An aspartate near the end of a helix sat at the heart of this site, with a second aspartate beside it, an exposed loop just beyond and arginines on a neighbouring helix. The target was a heavy metal-associated domain-containing protein from Microbacterium, and the binder was an antibody Fv. All structures and binding outcomes here were computed, and none was checked by experiment.

Target sequence: MTALRTQRRPNEAMKVEAMKGEAMNEQSYAVEGMTCAHCAGAVDREVRRIEGVADVRVDVAAGIVTVSSASAIADADVVAAVDDAGYTVVSGR

Starting Fv: VH: QVQLKESGPGLVAPSQSLSITCTVSGFSLTSYHVNWIRQPPGKGLEWLGMIRRIGSSAYNSALKSRLSITKDNSKSQVFLKMNSLQTDDTARYYCARLSGTIGGLGGLDYWGQGTLVTVSA VL: DIQMTQTTSSLSASLGDRVTISCRASHDIGSYLNWYQQKPDGTLKLLIYYASNLQSGVPSRFSGSGSGTDYSLTISNLEQEDVATYFCQQYDSYPYTFGGGTKLEIK

Predicted structure:
């Protein structure tokens, strides 16, 4: 049984900073091929591995991945992480 | 059949650069990531980094300052370059394909035979 | 870096035995763990991915288990061709890291 990693593992330092009331940067990406809950977990896991990412939300129905961070995350890093999960970013922000 | 084969210099002097070519067949470099791993004689395995199907690379941070992984998709070749070699860089160097399992759940499903690189004065 | 520990470096067993090889991670790796076989000639083969999934073409006498920080590879009904060194590998975070290996011999 392959376990789907859908749990968020936010960076603890950035999580603490977000709790101090600072607005988090949010970046959204359209992702092709995400058709199931397993897809959501895989993308969530890979994107959370990017340094500086505090939170990831995946809307499978809309095909949208939203990344929260204290500072902007490079689009290329998100593209690479989504590719590592086996999917493709088709548009950013 | 999926195959990977490393070709390297054998013997390298300290402080010089290492260049190894991984030639692949049976799959496209635009469809699979390729990883580099080394094994010093009688010791364990160390991940060096990878080149992604999309062309970007990831590196072991301990080695990143002296390591470069590139490829030529049309020639089915992946290249490892490592600068400033020292004797503790003596190892068998492997290239390995990361399986294309959807969901990112794969492993290194095909490995080359490895090529021994000895760093000695 | 996540350290992967295989405390047993060498193991002797008889044909037909069941053997278990342990692997421990320094941090929870969420089952992002692979097992590899290295034959005496140095060739490497993937056996198990994502802690418990059997790679295509690998005999069903191989199985993987575990979660969190503790993982195991089990070989049931040991055969002569199973003489090899076995490595675990985590891929939860960069750099990917391997255990030190467990050498299996038939006595």
């Amino acid at each position: 049984m392959t376990a789907l990693r859908t749990q968020r593992r936010p960076n603890e330092a950035m999580k603490v900073e977000a709790m101090k009331g600072e607005a988090m940067n949010e970046q959204s990406y359209a992702v092709e091929g995400m058709t199931c809950a397993h897809c959501a977990g895989a993308v969530d896991r890979e994107v959370r591995r990017i340094e500086g990412v505090a939170d990831v939300r995946v809307d499978v129905a809309a095909g949208i991945v939203t990344v929260s961070s204290a500072s902007a995350i490079a689009d290329a890093d998100v593209v690479a992480a989504v590719d590592d999960a086996g999917y493709t970013v088709v548009s950013g922000r | 059949q999926v195959q990977l084969k490393e070709s390297g210099p054998g013997l390298v002097a300290p402080s010089q650069s290492l260049s190894i070519t991984c030639t692949v067949s049976g799959f496209s470099l635009t469809s699979y990531h390729v990883n580099w791993i080394r094994q010093p004689p009688g010791k364990g395995l160390e991940w060096l980094g990878m080149i992604r199907r999309i062309g970007s690379s990831a590196y072991n941070s301990a080695l990143k300052s002296r390591l470069s992984i590139t490829k030529d998709n049309s020639k089915s070749q992946v290249f490892l370059k490592m600068n400033s070699l020292q004797t503790d860089d003596t190892a068998r160097y492997y290239c390995a394909r990361l399986s294309g399992t959807i969901g990112g759940l794969g492993g290194l499903d095909y490995w080359g035979q490895g090529t021994l690189v000895t760093v000695s004065a | 870096d996540i350290q992967m520990t295989q405390t047993t470096s060498s193991l002797s067993a008889s044909l037909g035995d069941r053997v278990t090889i342990s692997c421990r991670a320094s941090h929870d790796i969420g089952s992002y763990l692979n097992w590899y076989q290295q034959k005496p000639d140095g060739t490497l083969k993937l056996l198990i991915y994502y802690a418990s999934n059997l790679q295509s073409g690998v005999p069903s006498r191989f199985s993987g288990s575990g979660s969190g920080t503790d993982y195991s590879l089990t070989i049931s009904n040991l055969e002569q061709e199973d003489v090899a060194t076995y490595f675990c590998q985590q891929y939860d975070s960069y750099p990917y890291t391997f255990g030190g290996g467990t050498k299996l011999e038939i006595k």

Numbering runs sequentially along each chain, with binder residues marked VH or VL. At the start, that central aspartate, target D84, formed a salt bridge with VH R52 and a hydrogen bond with VH H33. VH R53 paired with target D83, while VH G103 and G104 bonded backbone to backbone with target A85. VL tyrosines met target R45 and R49. Each mutant was compared with the template, meaning the best design up to that point.

The complex with VL Y50S was likely no different in strength from the template's. Neither tyrosine nor serine kept a lasting contact with the target, so the ring appeared dispensable.

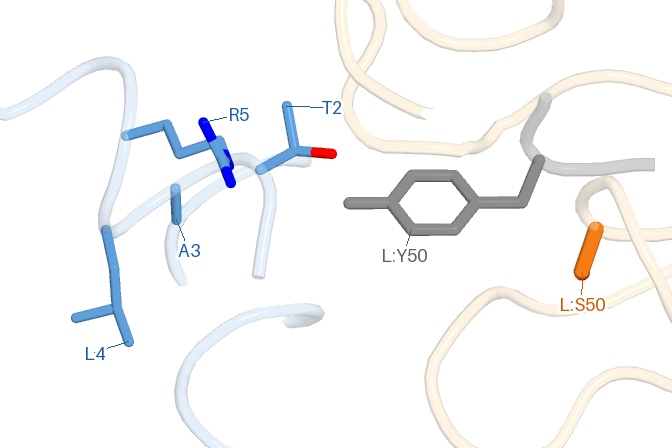
VL Y50S is shown with target T2, A3, L4 and R5, with the old side chain gray, the new one orange and target residues blue. The close-ups each come from a single predicted structure, whose polar contacts are dashed; the text follows the consensus of the predictions, so the two can differ.

VH T101V+L105R was probably a neutral change. VH position 101 had no stable contact either way. VH L105 had rested against target H38, which the arginine only grazed, suggesting that this packing contributed little.

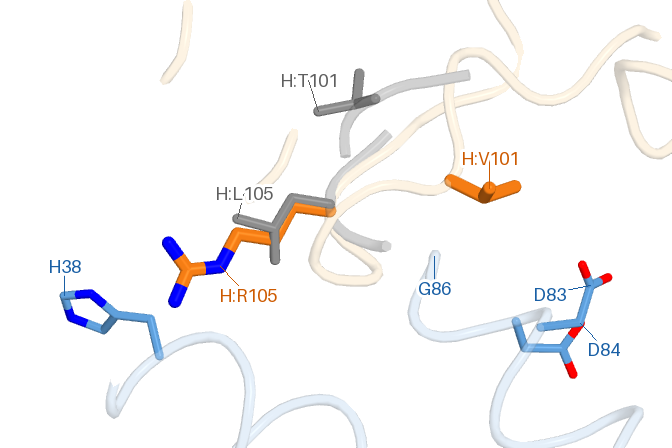
VH T101V+L105R is shown with target H38, D83, D84 and G86, the old binder overlaid on the new pose.

VH G100R + VL S93D tightened the predicted grip, and this mutant became the template. Neither original residue had engaged the target. Now VH R100 brushed target D83 and G86, and VL D93 brushed target R49. Each substitution brought a charge near its opposite, a plausible benefit, but neither was tested alone.

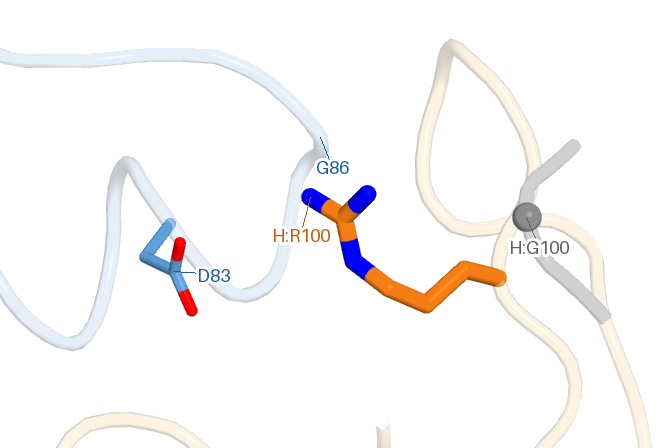
VH G100R is shown with target D83 and G86.

With VH R52Q+I54L, predicted binding suffered badly. VH R52 had lain against target A80 and D84 and salt-bridged the latter, while VH I54 had covered target V79, A80 and D83. The mutant could not be placed reliably on the target. Losing the charge was a reasonable suspect, although the leucine may have shared the blame.

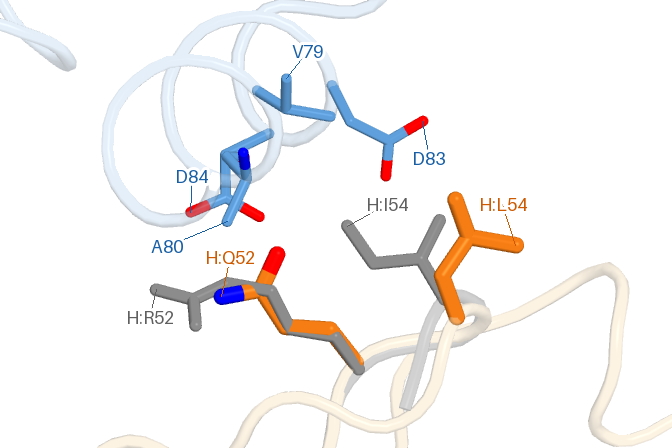
VH R52Q+I54L is overlaid on the earlier pose, with target V79, A80, D83 and D84.

The VL Y91R mutant was predicted to bind more strongly than the template and replaced it. The tyrosine had by then only skimmed target R45 and R49, whereas the arginine hydrogen-bonded to target R45 through its backbone. The benefit may therefore have come from how the loop sat, since no new charge pair was seen.

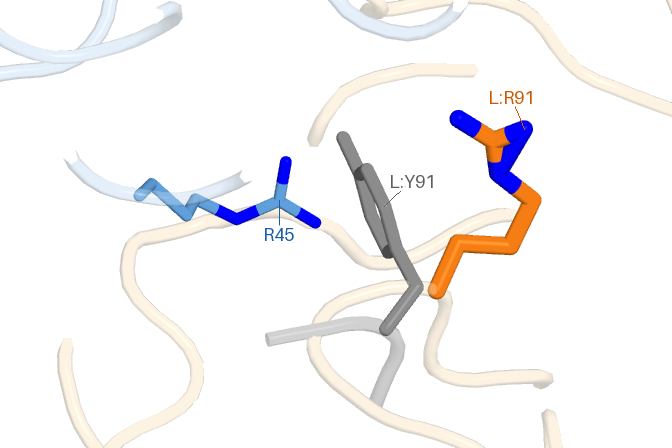
VL Y91R is shown with target R45.

The complex bearing VH T101L+L105R was likely about as tight as the template's. Leucine at VH 101 made the same glancing contact with target A85 and G86 as threonine. VH L105 had no regular partner in this template, and the arginine only just reached target H38.

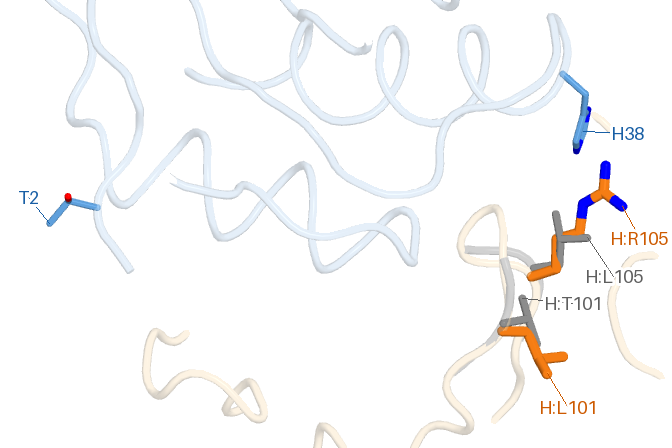
VH T101L+L105R is shown with target T2 and H38.

VH L105R alone was probably neutral too. Neither side chain held on to the target, which fitted a tolerant position at the edge of the interface.

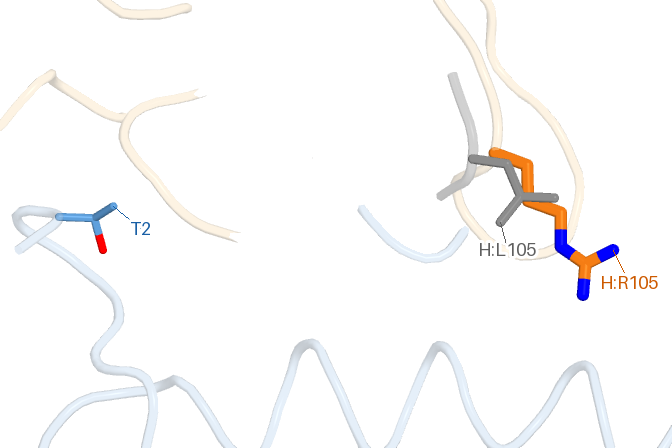
VH L105R is shown with target T2.

Altering the binder by VH T101L+I102D left its modelled grip as it was. VH 101 still skimmed target A85 and G86, and the aspartate lay against target Y87 as the isoleucine had. VH R100 gained hydrogen bonds to the backbone of target D83 and G86, and the VH G103 backbone bonded to target Y87. These additions brought no evident advantage, and the pair was not kept.

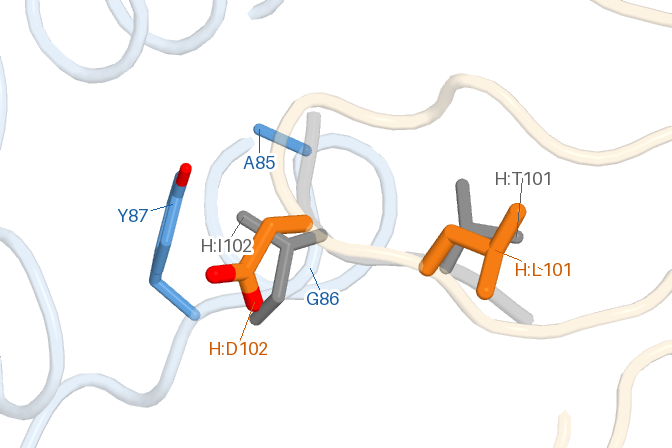
VH T101L+I102D is shown with target A85, G86 and Y87.

As for VL Y32V, computed binding weakened. The tyrosine had packed against target R45, which the shorter valine hardly reached. The salt bridge from VL D92 to target R45 also disappeared, as did a bond from VH R100 to the backbone of target Y87, although the VH G103 backbone gained a bond to target R45. An aromatic face suits arginine's flat guanidinium group, and may have held it in place for the salt bridge.

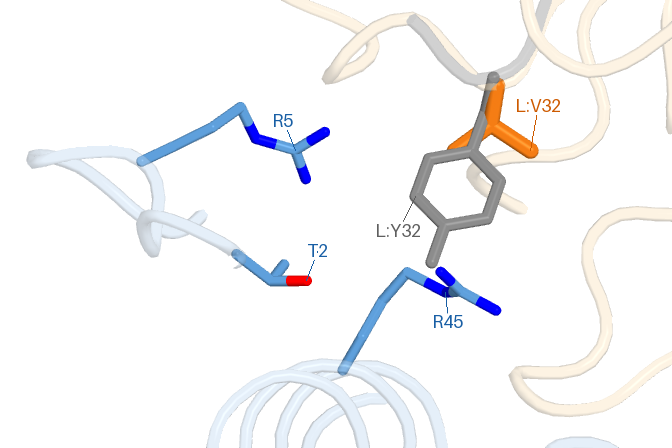
VL Y32V is shown with target T2, R5 and R45.

For the VH R52H + VL Y50H mutant, expected binding was far weaker than the template's, and no dependable pose emerged. VL Y50 had no lasting contact and had tolerated serine, so suspicion fell on VH R52H. Histidine is shorter than arginine and mostly uncharged, making it a poor substitute in the salt bridge to target D84.

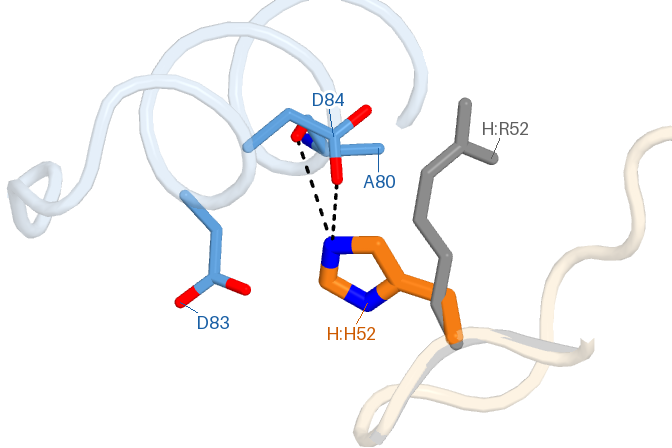
VH R52H is shown with target A80, D83 and D84.

The complex with VH S31E+I102D was likely tighter, and both substitutions entered the template. VH 31 had no stable contact before or after. VH D102 kept the packing on target Y87, and the VH G103 backbone gained a bond to that tyrosine. VH R100 exchanged its bond to the backbone of target Y87 for bonds to the backbone of target D83 and G86. The same new bonds had appeared with the neutral VH T101L+I102D, so contacts alone did not explain the gain.

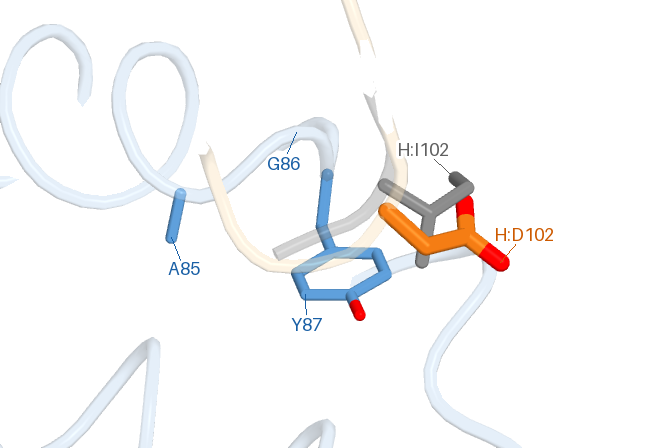
VH I102D is shown with target A85, G86 and Y87.

VL D92G probably made no difference to binding. Glycine gave up the salt bridge to target R45, but kept the backbone bond to target R49 and added another to target R45. The VL R91 backbone also bonded to target R49. Main-chain bonding seemed to make up for the missing carboxylate, and the template kept its aspartate.

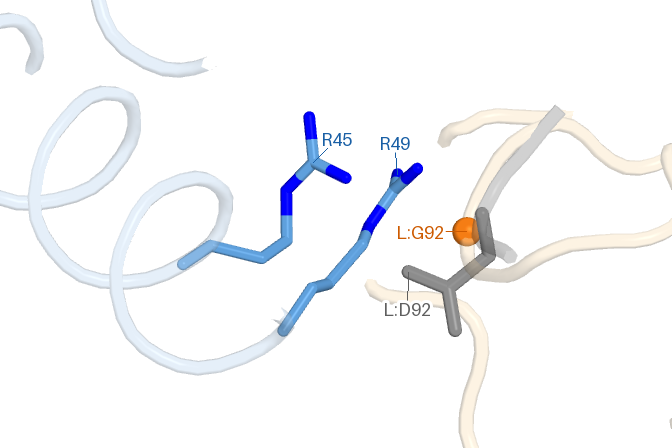
VL D92G is shown with target R45 and R49.

VH I54L + VL Y94R loosened the predicted grip. Leucine retained the packing on target D83 but lost target V79 and A80, while the arginine replaced the tyrosine's hydrogen bond to target D84 with a salt bridge. VH R53 gained a bond to target T88, but VH R100, D102 and G103 lost contacts with target G86, Y87 and A85, respectively. The new charge pair apparently could not offset the poorer fit, though neither substitution was isolated.

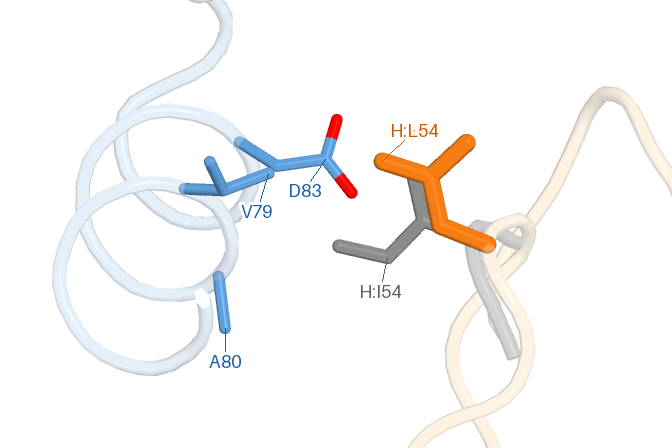
VH I54L is shown with target V79, A80 and D83.

With VH S99T, modelled binding suffered. Neither residue engaged the target directly, but neighbouring VH R100 lost its bond to the backbone of target D83. The branched threonine may have nudged the CDR-H3 loop.

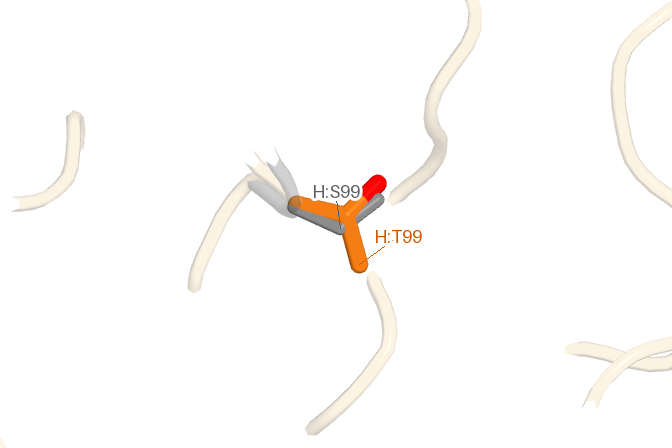
VH S99T is shown with the old binder overlaid on the new pose and no target residue close enough to draw.

The VH S99T+L105R mutant was predicted to bind on par with the template and was not kept. VH 99 still had no direct partner, and VH R105 grazed target H38. VH R100 released the backbone of target D83 and G86 and bonded instead to target T88 and the backbone of target Y87. Those replacement bonds might explain why threonine was tolerated in this combination.

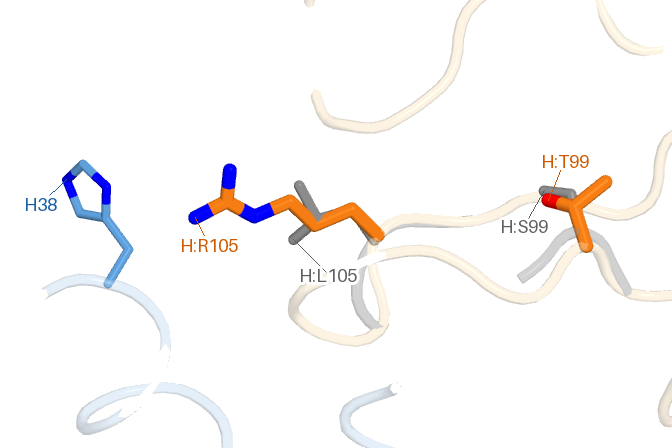
VH S99T+L105R is shown with target H38.

The complex bearing VH R52I+G104L was likely far looser than the template's, with no trustworthy pose to inspect. Isoleucine could not reproduce the salt bridge to target D84. Leucine also added bulk where VH G104 had come close enough to bond with the backbone of target A85. Either could have done the damage.

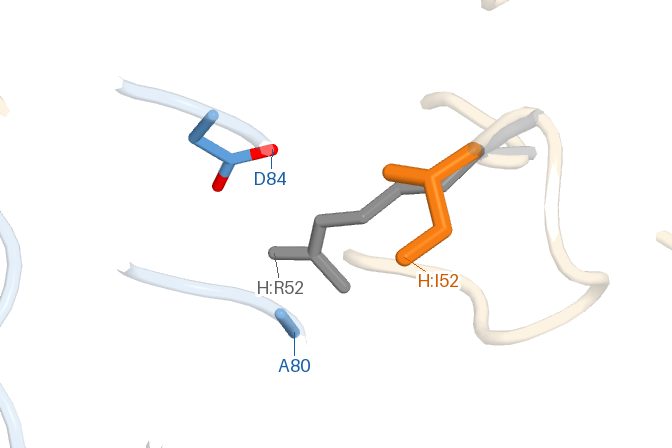
VH R52I is overlaid on the earlier pose, with target A80 and D84.

VH D102G was probably a much worse binder. Packing on target Y87 vanished, along with the backbone bonds from VH G103 and G104 to target A85 and from VH G103 to target Y87. A new bond between VH R53 and target T88 did not compensate. Since isoleucine and aspartate had both served here, the likely need was for a side chain that touched the tyrosine and restrained an already glycine-rich loop.

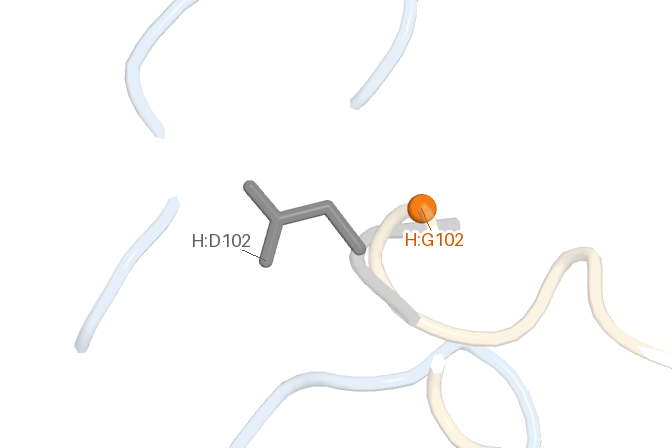
VH D102G is shown with the old binder laid on the new pose and no target residue within drawing range.

Under VH R52K+D102A, the computed grip slackened greatly. Lysine preserved the salt bridge and packing with target D84 but lost target A80, and alanine still lay against target Y87. VH R100 lost its bonds to the backbone of target D83 and G86, and VL Y94 its bond to target D84, while VL D28 and D92 picked up target R5. Keeping the charge at VH 52 was thus not enough in this pair, although the alanine may have contributed to the loss.

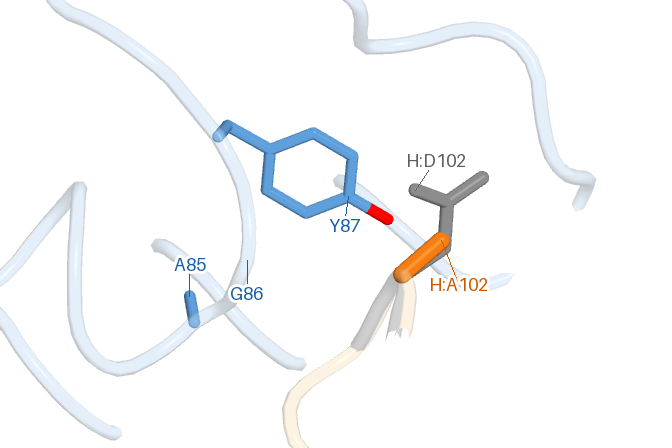
VH D102A is shown with target A85, G86 and Y87, the old binder overlaid on the new pose.

The best design overall carried VH S31E+G100R+I102D and VL Y91R+S93D. It was predicted to bind far better than the starting Fv, with a confidently modelled interface.

Final Fv: VH: QVQLKESGPGLVAPSQSLSITCTVSGFSLTEYHVNWIRQPPGKGLEWLGMIRRIGSSAYNSALKSRLSITKDNSKSQVFLKMNSLQTDDTARYYCARLSRTDGGLGGLDYWGQGTLVTVSA VL: DIQMTQTTSSLSASLGDRVTISCRASHDIGSYLNWYQQKPDGTLKLLIYYASNLQSGVPSRFSGSGSGTDYSLTISNLEQEDVATYFCQQRDDYPYTFGGGTKLEIK

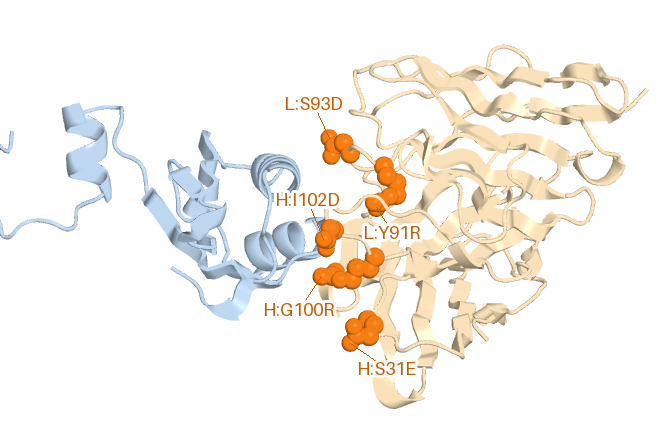
The final complex is shown with the target pale blue, the binder pale orange and side chains that differ from the start as orange spheres.

For this target, the predictions favored positive side chains facing target D83 and D84. Arginine at VH 52 looked especially important: every mutant replacing it fared far worse, although each carried a second substitution. VH H33 and VL Y94 supplied hydrogen bonds to target D84, VH R53 and R100 paired with target D83, and VH I54 covered the hydrophobic patch at target V79 and A80.

Along the target loop from A85 to Y87, the favored arrangement was a side chain at VH 102 against the tyrosine, followed by glycines at VH 103 and 104 making backbone bonds. Target R45 suited an aromatic ring at VL 32. Aspartates at VL 92 and 93 paired with target R45 and R49, though the first was replaceable by glycine. Arginine was preferred to tyrosine at VL 91 despite having no steady contact in the final model.

The predictions argued against glycine at VH 102, shrinking VL Y32 to valine, VH S99T alone and the VH I54L + VL Y94R pair. They offered little reason to pursue the substitutions tried at VH 101, VH 105 or VL 50.